# Nanobody variants against PilT

The target is the bacterial twitching motility protein PilT.

Target sequence: MKILLDTCAFLWIASDDKNLSAAARDCFQDTGNEVWLSAASEWEIVVKHGAKKLVLPEPPDDFLPARRRAYGISALAISEEAVLRLARLPGLHKDPFDRMLVCQAIVEGCVILTPDPLIRQYPVRCEW

Starting nanobody, numbered sequentially rather than by an antibody scheme: DVQLVESGGGLVQPGGSLRLSCAASGFTTDDVIMSWFRQAPGKEREFIGAIQVRTGTTYYAVSEKGRFTISRDNSKNTLYLQMNSLRPEDTAVYYCAAIRTASPIFYVEGFNYWGQGTLVTVSS

This is the structural model for those sequences.
């Protein structure tokens, strides 16, 4: 499967956090799965760190590539097709990072690894 | 239960120094991040910096780099904020805060234990 991490799932993996469910950990660790982190999630982390809302153990431009490499997580760029899909996405909630993630998952054929019940309301497959 | 009590606030002249203390009790493990915040009149509460109790690792807001130092006395469960080269815009109520976590990655809005604050006034 192609797995697209939401932001909180990535941060919990990067910190070995207990909030990562056993099923989500099994899904992440399955060598038959490709695991991706969206540029939208990286953007969210950079913005929140710069706004002093999120604290990281090192600068985000060092933290993000290093933790992706350590855990075998590939970076997923935002395509024009994914951006334009936002125009058709139902207005179920307002988080722009979540909405971009949903669009990328639809366009790229990914399963979103997320505990967020709001993301599960979209026409996208989620696991947790 | 967890209690945080700040002390050491007061009136100080511009260019002066002040050390704030926060006495902590009720934590049963070192899986804690302790932090200083401040709130100037009419402004939102602002993160200053934090220390991870287990490792001694410190984190600072970029704007406070070089003037403020966070440290902790392990034997007394006391967090310190050393403030140097104080300016009138440093006038604020200073708060001690904490989160129970082993993680070095944390949201500033995740602090859920708070002291009552201590007032620092920087004026000539």
């Amino acid at each position: 499967m192609k797995i697209l991490l939401d932001t909180c799932a990535f941060l919990w993996i990067a910190s070995d956090d207990k909030n990562l469910s056993a099923a989500a950990r099994d899904c992440f660790q399955d060598t038959g799965n490709e695991v991706w982190l969206s540029a939208a999630s990286e953007w969210e982390i950079v913005v929140k760190h710069g706004a002093k809302k999120l604290v990281l153990p090192e600068p985000p431009d060092d933290f993000l590539p290093a933790r992706r490499r350590a855990y075998g997580i590939s970076a997923l760029a935002i395509s024009e097709e994914a951006v334009l899909r936002l125009a058709r996405l139902p207005g179920l909630h307002k988080d722009p990072f979540d909405r971009m993630l949903v669009c990328q998952a639809i366009v790229e054929g990914c399963v979103i690894l997320t505990p967020d019940p709001l993301i599960r309301q979209y026409p996208v497959r989620c696991e947790w | 239960d967890v209690q945080l009590v700040e002390s050491g606030g007061g009136l100080v002249q511009p260019g002066g120094s002040l050390r704030l203390s926060c006495a902590a009790s009720g934590f049963t493990t070192d899986d804690v991040i302790m932090s200083w915040f401040r709130q100037a009149p009419g402004k939102e509460r602002e993160f200053i910096g934090a220390i991870q109790v287990r490792t001694g690792t410190t984190y600072y807001a970029v704007s406070e780099k070089g003037r403020f130092t966070i440290s902790r006395d392990n034997s007394k469960n006391t967090l310190y904020l050393q403030m140097n080269s104080l300016r009138p815009e440093d006038t604020a109520v200073y708060y001690c805060a904490a989160i129970r976590t082993a993680s070095p990655i944390f949201y500033v809005e995740g602090f859920n234990y708070w002291g009552q604050g201590t007032l620092v006034t920087v004026s000539s």

All structures and binding effects described here are computed predictions, not experimental measurements.

## 1. F106->M + V108->D

Both edits fall in the nanobody's CDR3. F106 lies against target V55 and V108 against target K52 and K53, with main-chain hydrogen bonds to V55 and K53 respectively. Predicted binding is greatly reduced, and the starting design remains the template. The mutant has no reliable docked position. Losing either the ring or the branched valine may unsettle the backbone pairing.

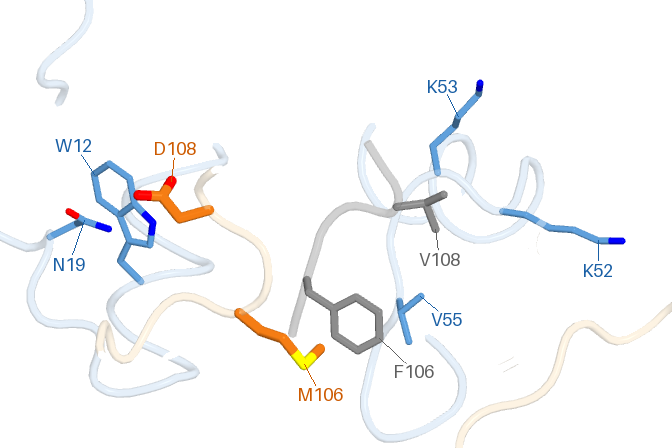
F106->M + V108->D overlaid on the template's pose, with old side chains in gray, new ones in orange and target residues, including K52, K53 and V55, in blue. The close-ups each come from a single predicted structure, whose polar contacts are dashed; the discussion ignores those that don't recur across predictions.

## 2. V108->T

The valine beside target K52 and K53 now exchanges a methyl group for a hydroxyl. Predicted binding is improved, and this mutant becomes the template. T108 keeps the packing and main-chain bond with K53 and adds a hydrogen bond to the backbone of K52. Threonine probably suits the site because it preserves valine's compact, beta-branched shape while offering the target backbone a polar partner.

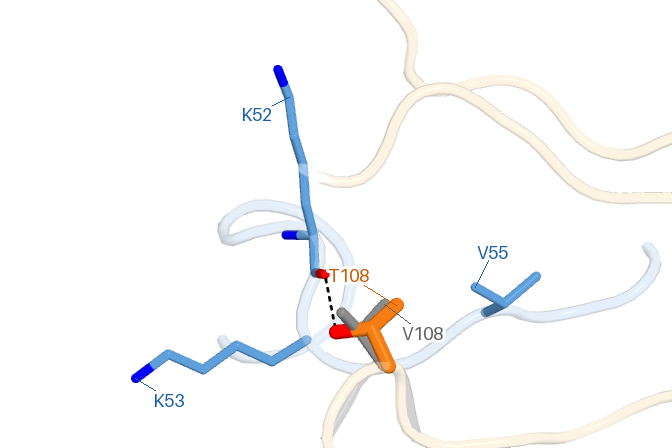
V108->T beside target K52, K53 and V55.

## 3. P104->Y + T108->Y

Tyrosines replace two CDR3 residues: P104, which rests on target P57, and T108, which bonds to the target backbone at K52 and K53. The pair leaves predicted binding sharply reduced and is not kept. No convincing complex emerges. A large ring may crowd position 108, although the change at 104 could also be responsible.

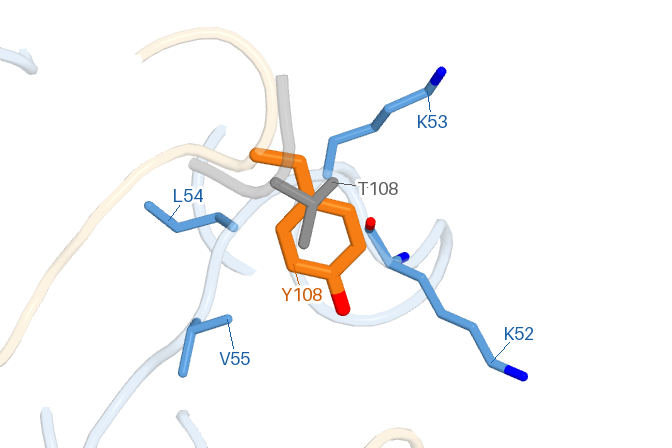
T108->Y with target K52, K53, L54 and V55.

## 4. I99->M + P104->D

In CDR3, I99 has no lasting contact with PilT, while P104 touches target P57. Here predicted binding is improved, and both edits enter the template. D104 still meets P57 and forms a salt bridge with target R67, and nanobody Y59 gains a contact with target L56. M99 stays out of the interface. The new charge pair is the most plausible explanation, but an indirect contribution from methionine cannot be excluded.

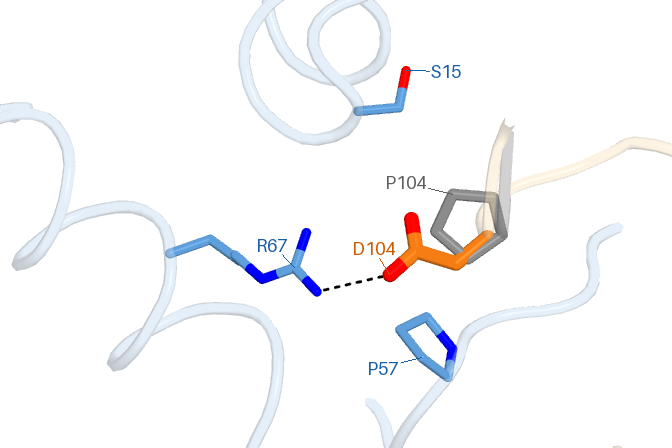
P104->D near target S15, P57 and R67.

## 5. I105->V + T108->V

I105, in CDR3, nestles among target A14, S15, L56 and F63. It is shortened by one carbon, while T108 gives up the hydroxyl facing the backbone of target K52. Predicted binding is essentially unchanged, so the template stands.

V105 holds on to L56 and F63 but no longer reaches A14 or S15, and V108 retains only the K53 contacts. Elsewhere, nanobody S103 gains a hydrogen bond to S15, while K52 loses its salt bridge with framework E46 and its packing with framework A61. Since threonine outperforms valine in mutant 2, something here may offset its removal, perhaps the S103 bond.

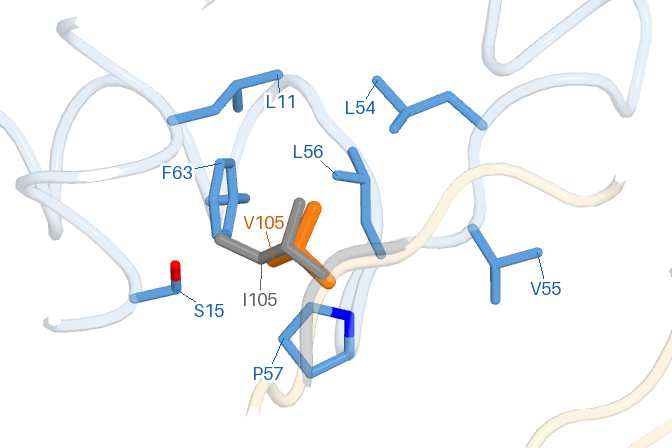
I105->V among target residues including S15, L56 and F63.

## 6. Y107->A

This edit removes the CDR3 ring that lies across target L11 and L54. On its own it leaves predicted binding greatly reduced, and Y107 stays. The mutant cannot be placed on PilT with confidence. Alanine is presumably too short to cover the two leucines, which suggests that this hydrophobic contact is an anchor for the loop.

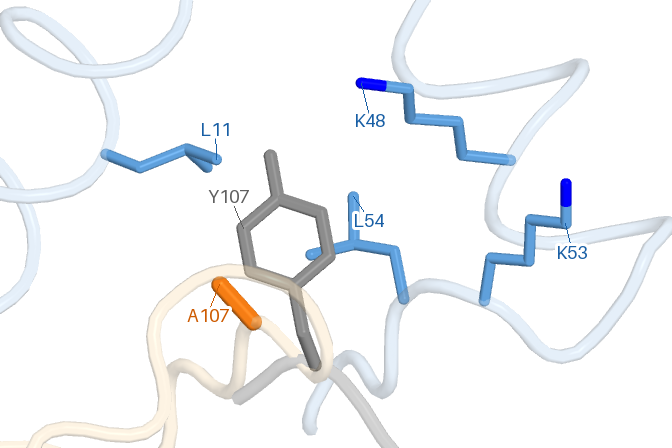
Y107->A with target L11, K48, K53 and L54.

## 7. Y59->F + I105->Q

Y59 in CDR2, which runs along target V55, L56 and P57, loses its hydroxyl. I105, against target A14, S15, L56 and F63, becomes a polar glutamine. Predicted binding is strongly reduced, and neither edit is retained.

F59 touches the same residues as the tyrosine. Q105 keeps L56 and F63, leaves A14 and S15, and contacts target L11, hydrogen bonding to its backbone. Burying an amide in such nonpolar surroundings may cost more than that bond returns, though the Y59 hydroxyl could matter too.

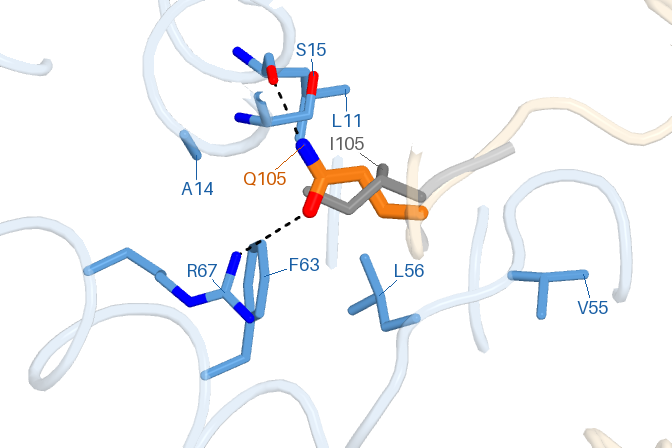
I105->Q amid target residues including L11, A14, S15, L56 and F63.

## 8. M34->E

M34 belongs to CDR1 and makes no consistent contact with the target. With glutamate in its place, predicted binding is about unchanged, and the template keeps methionine. E34 finds no partner on PilT either, which probably explains why the added charge matters so little. Its effect on the nanobody's own stability is a separate question.

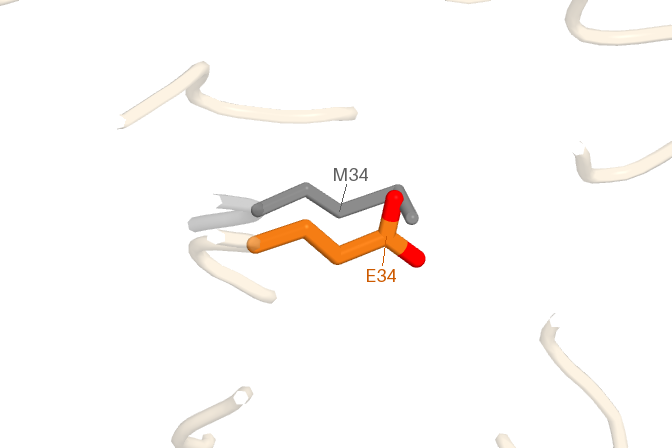
M34->E, with no target residue near enough to show.

## 9. Q52->S

The nanobody's own Q52, in CDR2, also lacks a stable contact with PilT. Shortening it to serine leaves predicted binding effectively unchanged, and the template is left as it is. S52 does not engage the target. Nanobody Y59 loses touch with target L56, so that particular contact appears dispensable.

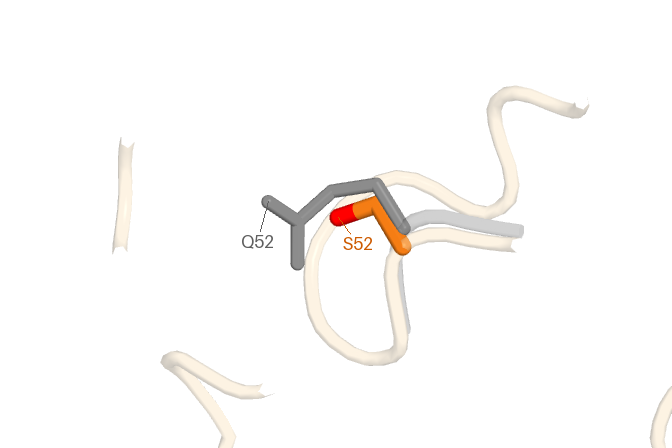
Q52->S in the nanobody, with no target residue in drawing range.

## 10. Y59->W + F106->L

Both of these nanobody rings touch target V55. Y59 also reaches target L56 and P57, and the main chain of F106 pairs with that of V55. When the first is enlarged and the second made aliphatic, predicted binding is severely reduced, and both edits are dropped. There is no dependable pose to inspect. Tryptophan may be too bulky, or leucine may cover V55 poorly.

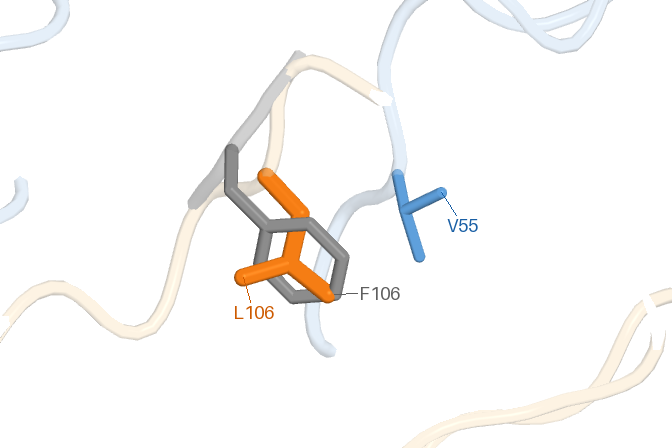
F106->L next to target V55.

## 11. D104->Y + Y107->F

Nanobody D104 sits against target P57 and pairs with target R67, while Y107 covers target L11 and L54. One trades its charge for a ring and the other sheds its hydroxyl. Predicted binding is reduced by a wide margin, and the template holds.

The modelled interface still looks well furnished. Y104 touches target S15 and P57 and hydrogen bonds to R67 and the A14 backbone, and F107 keeps both leucines. Nanobody I105 gains P57, while Y59 loses target L56 and P57. The new contacts may be a poor substitute for the salt bridge, but the Y59 changes or the missing Y107 hydroxyl could contribute as well.

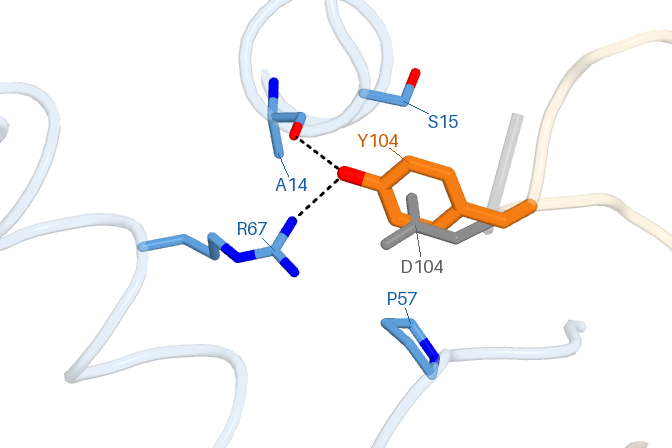
D104->Y with target A14, S15, P57 and R67.

## 12. F106->K + Y107->M

Flexible chains replace the neighbouring CDR3 rings, F106 on target V55 and Y107 on target L11 and L54. Predicted binding is greatly reduced, so both rings stay. No well-defined binding mode is found. Lysine brings a charge to a nonpolar contact and methionine lacks tyrosine's flat face, and either could loosen the loop's hold.

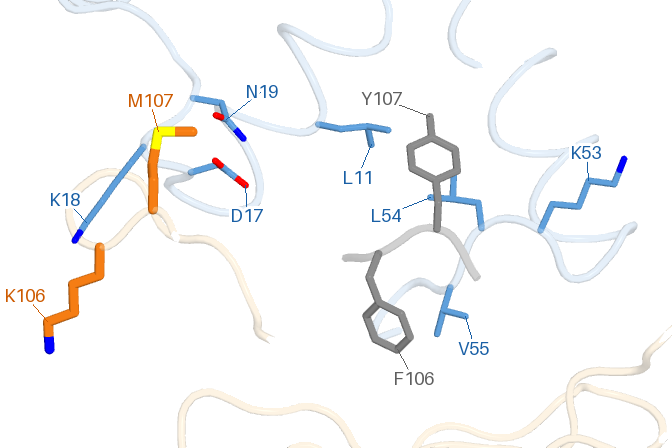
F106->K + Y107->M superposed on the template's pose, near target L11, K53, L54 and V55.

## 13. T108->D

Nanobody T108, which hydrogen bonds to the main chain of target K52 and K53, becomes an acid beside these two lysines. The result is heavily reduced predicted binding, and threonine is retained. The mutant yields no trustworthy complex. The lysines make an acid look attractive, but threonine's polar partners are backbone groups. An aspartate side chain cannot donate a hydrogen bond to a carbonyl, and is probably costly to strip of water here.

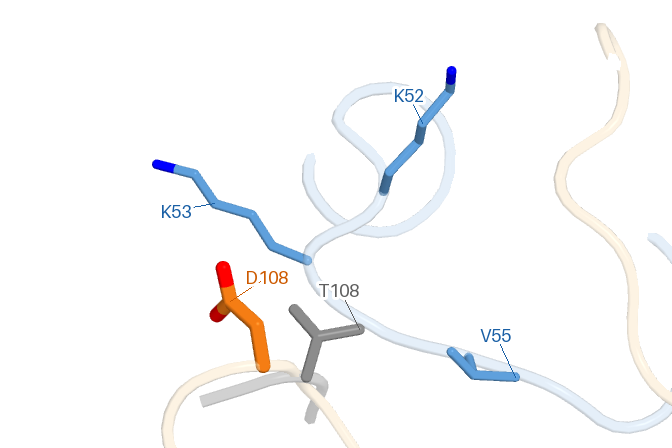
T108->D laid onto the template's pose beside target K52, K53 and V55.

## 14. T108->E

Glutamate replaces the same threonine, carrying its charge one carbon farther from the backbone pairing with target K53. Predicted binding is again greatly reduced, and the edit is set aside. The docking is too uncertain to interpret. Extra reach brings no rescue, consistent with a site that prefers a small, neutral, beta-branched residue.

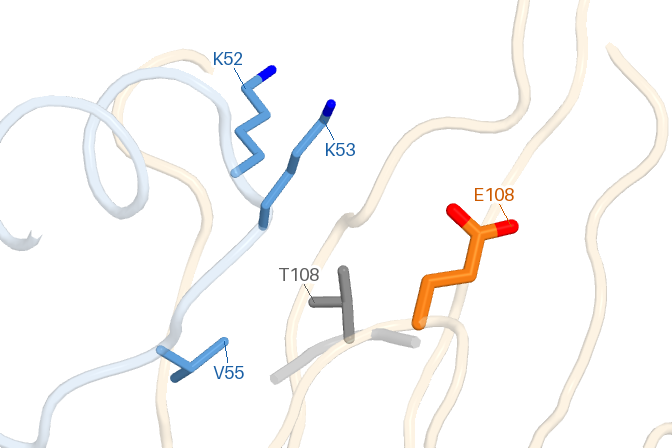
T108->E placed on the template's pose with target K52, K53 and V55.

## 15. S103->G + F106->L

In CDR3, S103 only grazes target S15, whereas F106 lies against target V55 and pairs with its backbone. With glycine and leucine at these positions, predicted binding is sharply reduced, and neither goes forward. The mutant has no clear placement on PilT. Leucine is shared with mutant 10, which casts suspicion on losing the ring, but glycine could also make the loop too flexible.

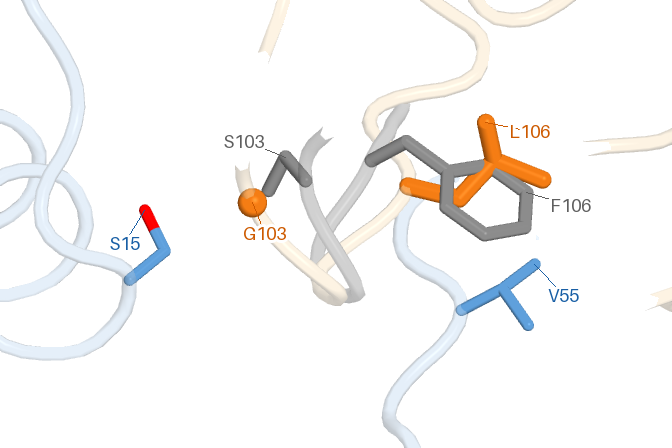
S103->G + F106->L with target S15 and V55.

## 16. Q52->S + R100->Y

Neither Q52 in CDR2 nor R100 in CDR3 holds a persistent contact with PilT. Predicted binding is improved, and the template takes both edits. S52 and Y100 also stay out of the interface, so contacts do not explain the gain. Because Q52->S alone is neutral on the same template, R100->Y is the likely contributor, by itself or together with the serine. It might help support the conformation of CDR3, or remove a positive charge unfavorable near a lysine-rich site.

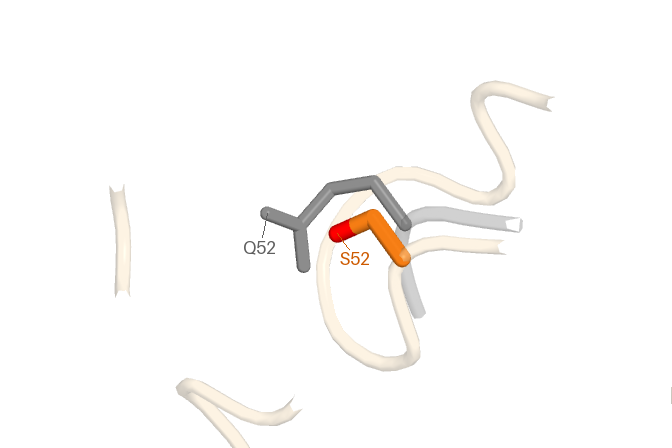
The Q52->S edit, with no target residue close enough to appear.

## 17. F106->M + T108->W

Methionine replaces nanobody F106 on target V55. Tryptophan replaces T108, which in this template leans on target K53 and hydrogen bonds to the backbone of both K52 and K53. Predicted binding is strongly reduced, and the template stays in place. No credible bound arrangement results. An indole is probably too large for the threonine's niche, though its effect cannot be separated from the loss of F106.

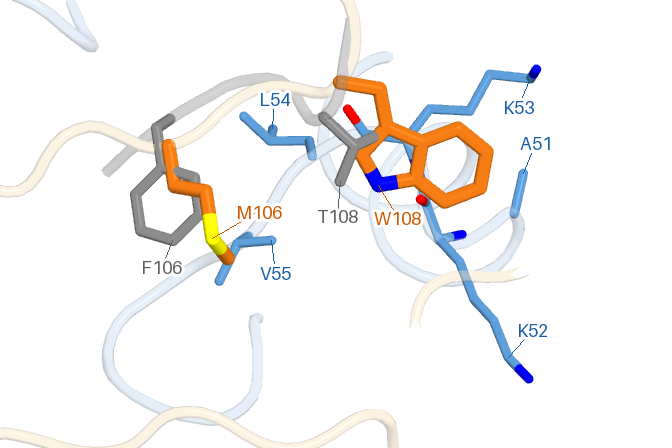
F106->M + T108->W overlaid on the template's pose, along target A51 to V55.

## The best design and what PilT wants

The best design is mutant 16, which carries Q52->S + I99->M + R100->Y + P104->D + V108->T. Its predicted binding is greatly improved over the start, and its interface is modelled with confidence.

Final sequence: DVQLVESGGGLVQPGGSLRLSCAASGFTTDDVIMSWFRQAPGKEREFIGAISVRTGTTYYAVSEKGRFTISRDNSKNTLYLQMNSLRPEDTAVYYCAAMYTASDIFYTEGFNYWGQGTLVTVSS

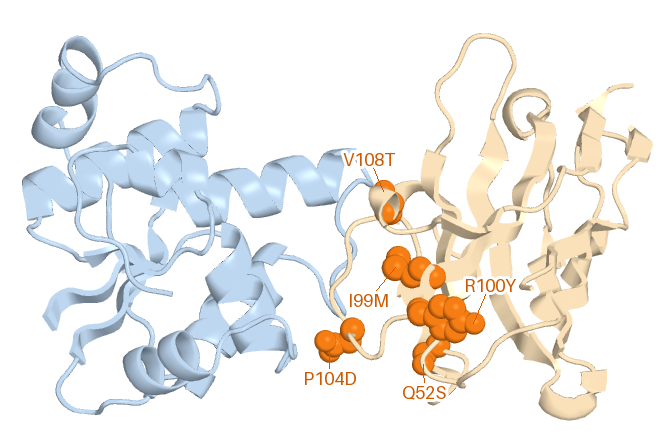
The whole final complex, with PilT in pale blue, the nanobody in pale orange and the side chains that differ from the start as orange spheres.

The predictions favor a CDR3 that pairs its backbone with the target loop at K53 and V55, with nanobody positions 104 to 108 carrying the core of the interface. Aspartate is favored at 104, where it reaches target R67. Position 105 suits a branched hydrophobic residue, isoleucine or possibly valine, against target F63. Phenylalanine at 106 covers target V55, tyrosine at 107 covers target L11 and L54, and threonine at 108 offers a hydroxyl to the target backbone.

Around this core, nanobody Y59 and framework F47 add aromatic packing on target V55. Framework E46, A61 and S63 meet target K52 through a salt bridge, packing and a hydrogen bond respectively, although none of these framework positions is varied. Away from the interface, tyrosine at 100 appears helpful.

The clearest things to avoid, each predicted from a single edit, are an acid at 108 and truncation of Y107. Paired edits also argue, less directly, against large rings at 104 or 108, glutamine at 105, and replacing Y59 or F106. Above all, the predictions favor side chains matched to the atoms they actually face: an acid for the arginine, nonpolar surfaces for the hydrophobic patch, and a small neutral hydrogen-bond donor for the backbone of the lysines.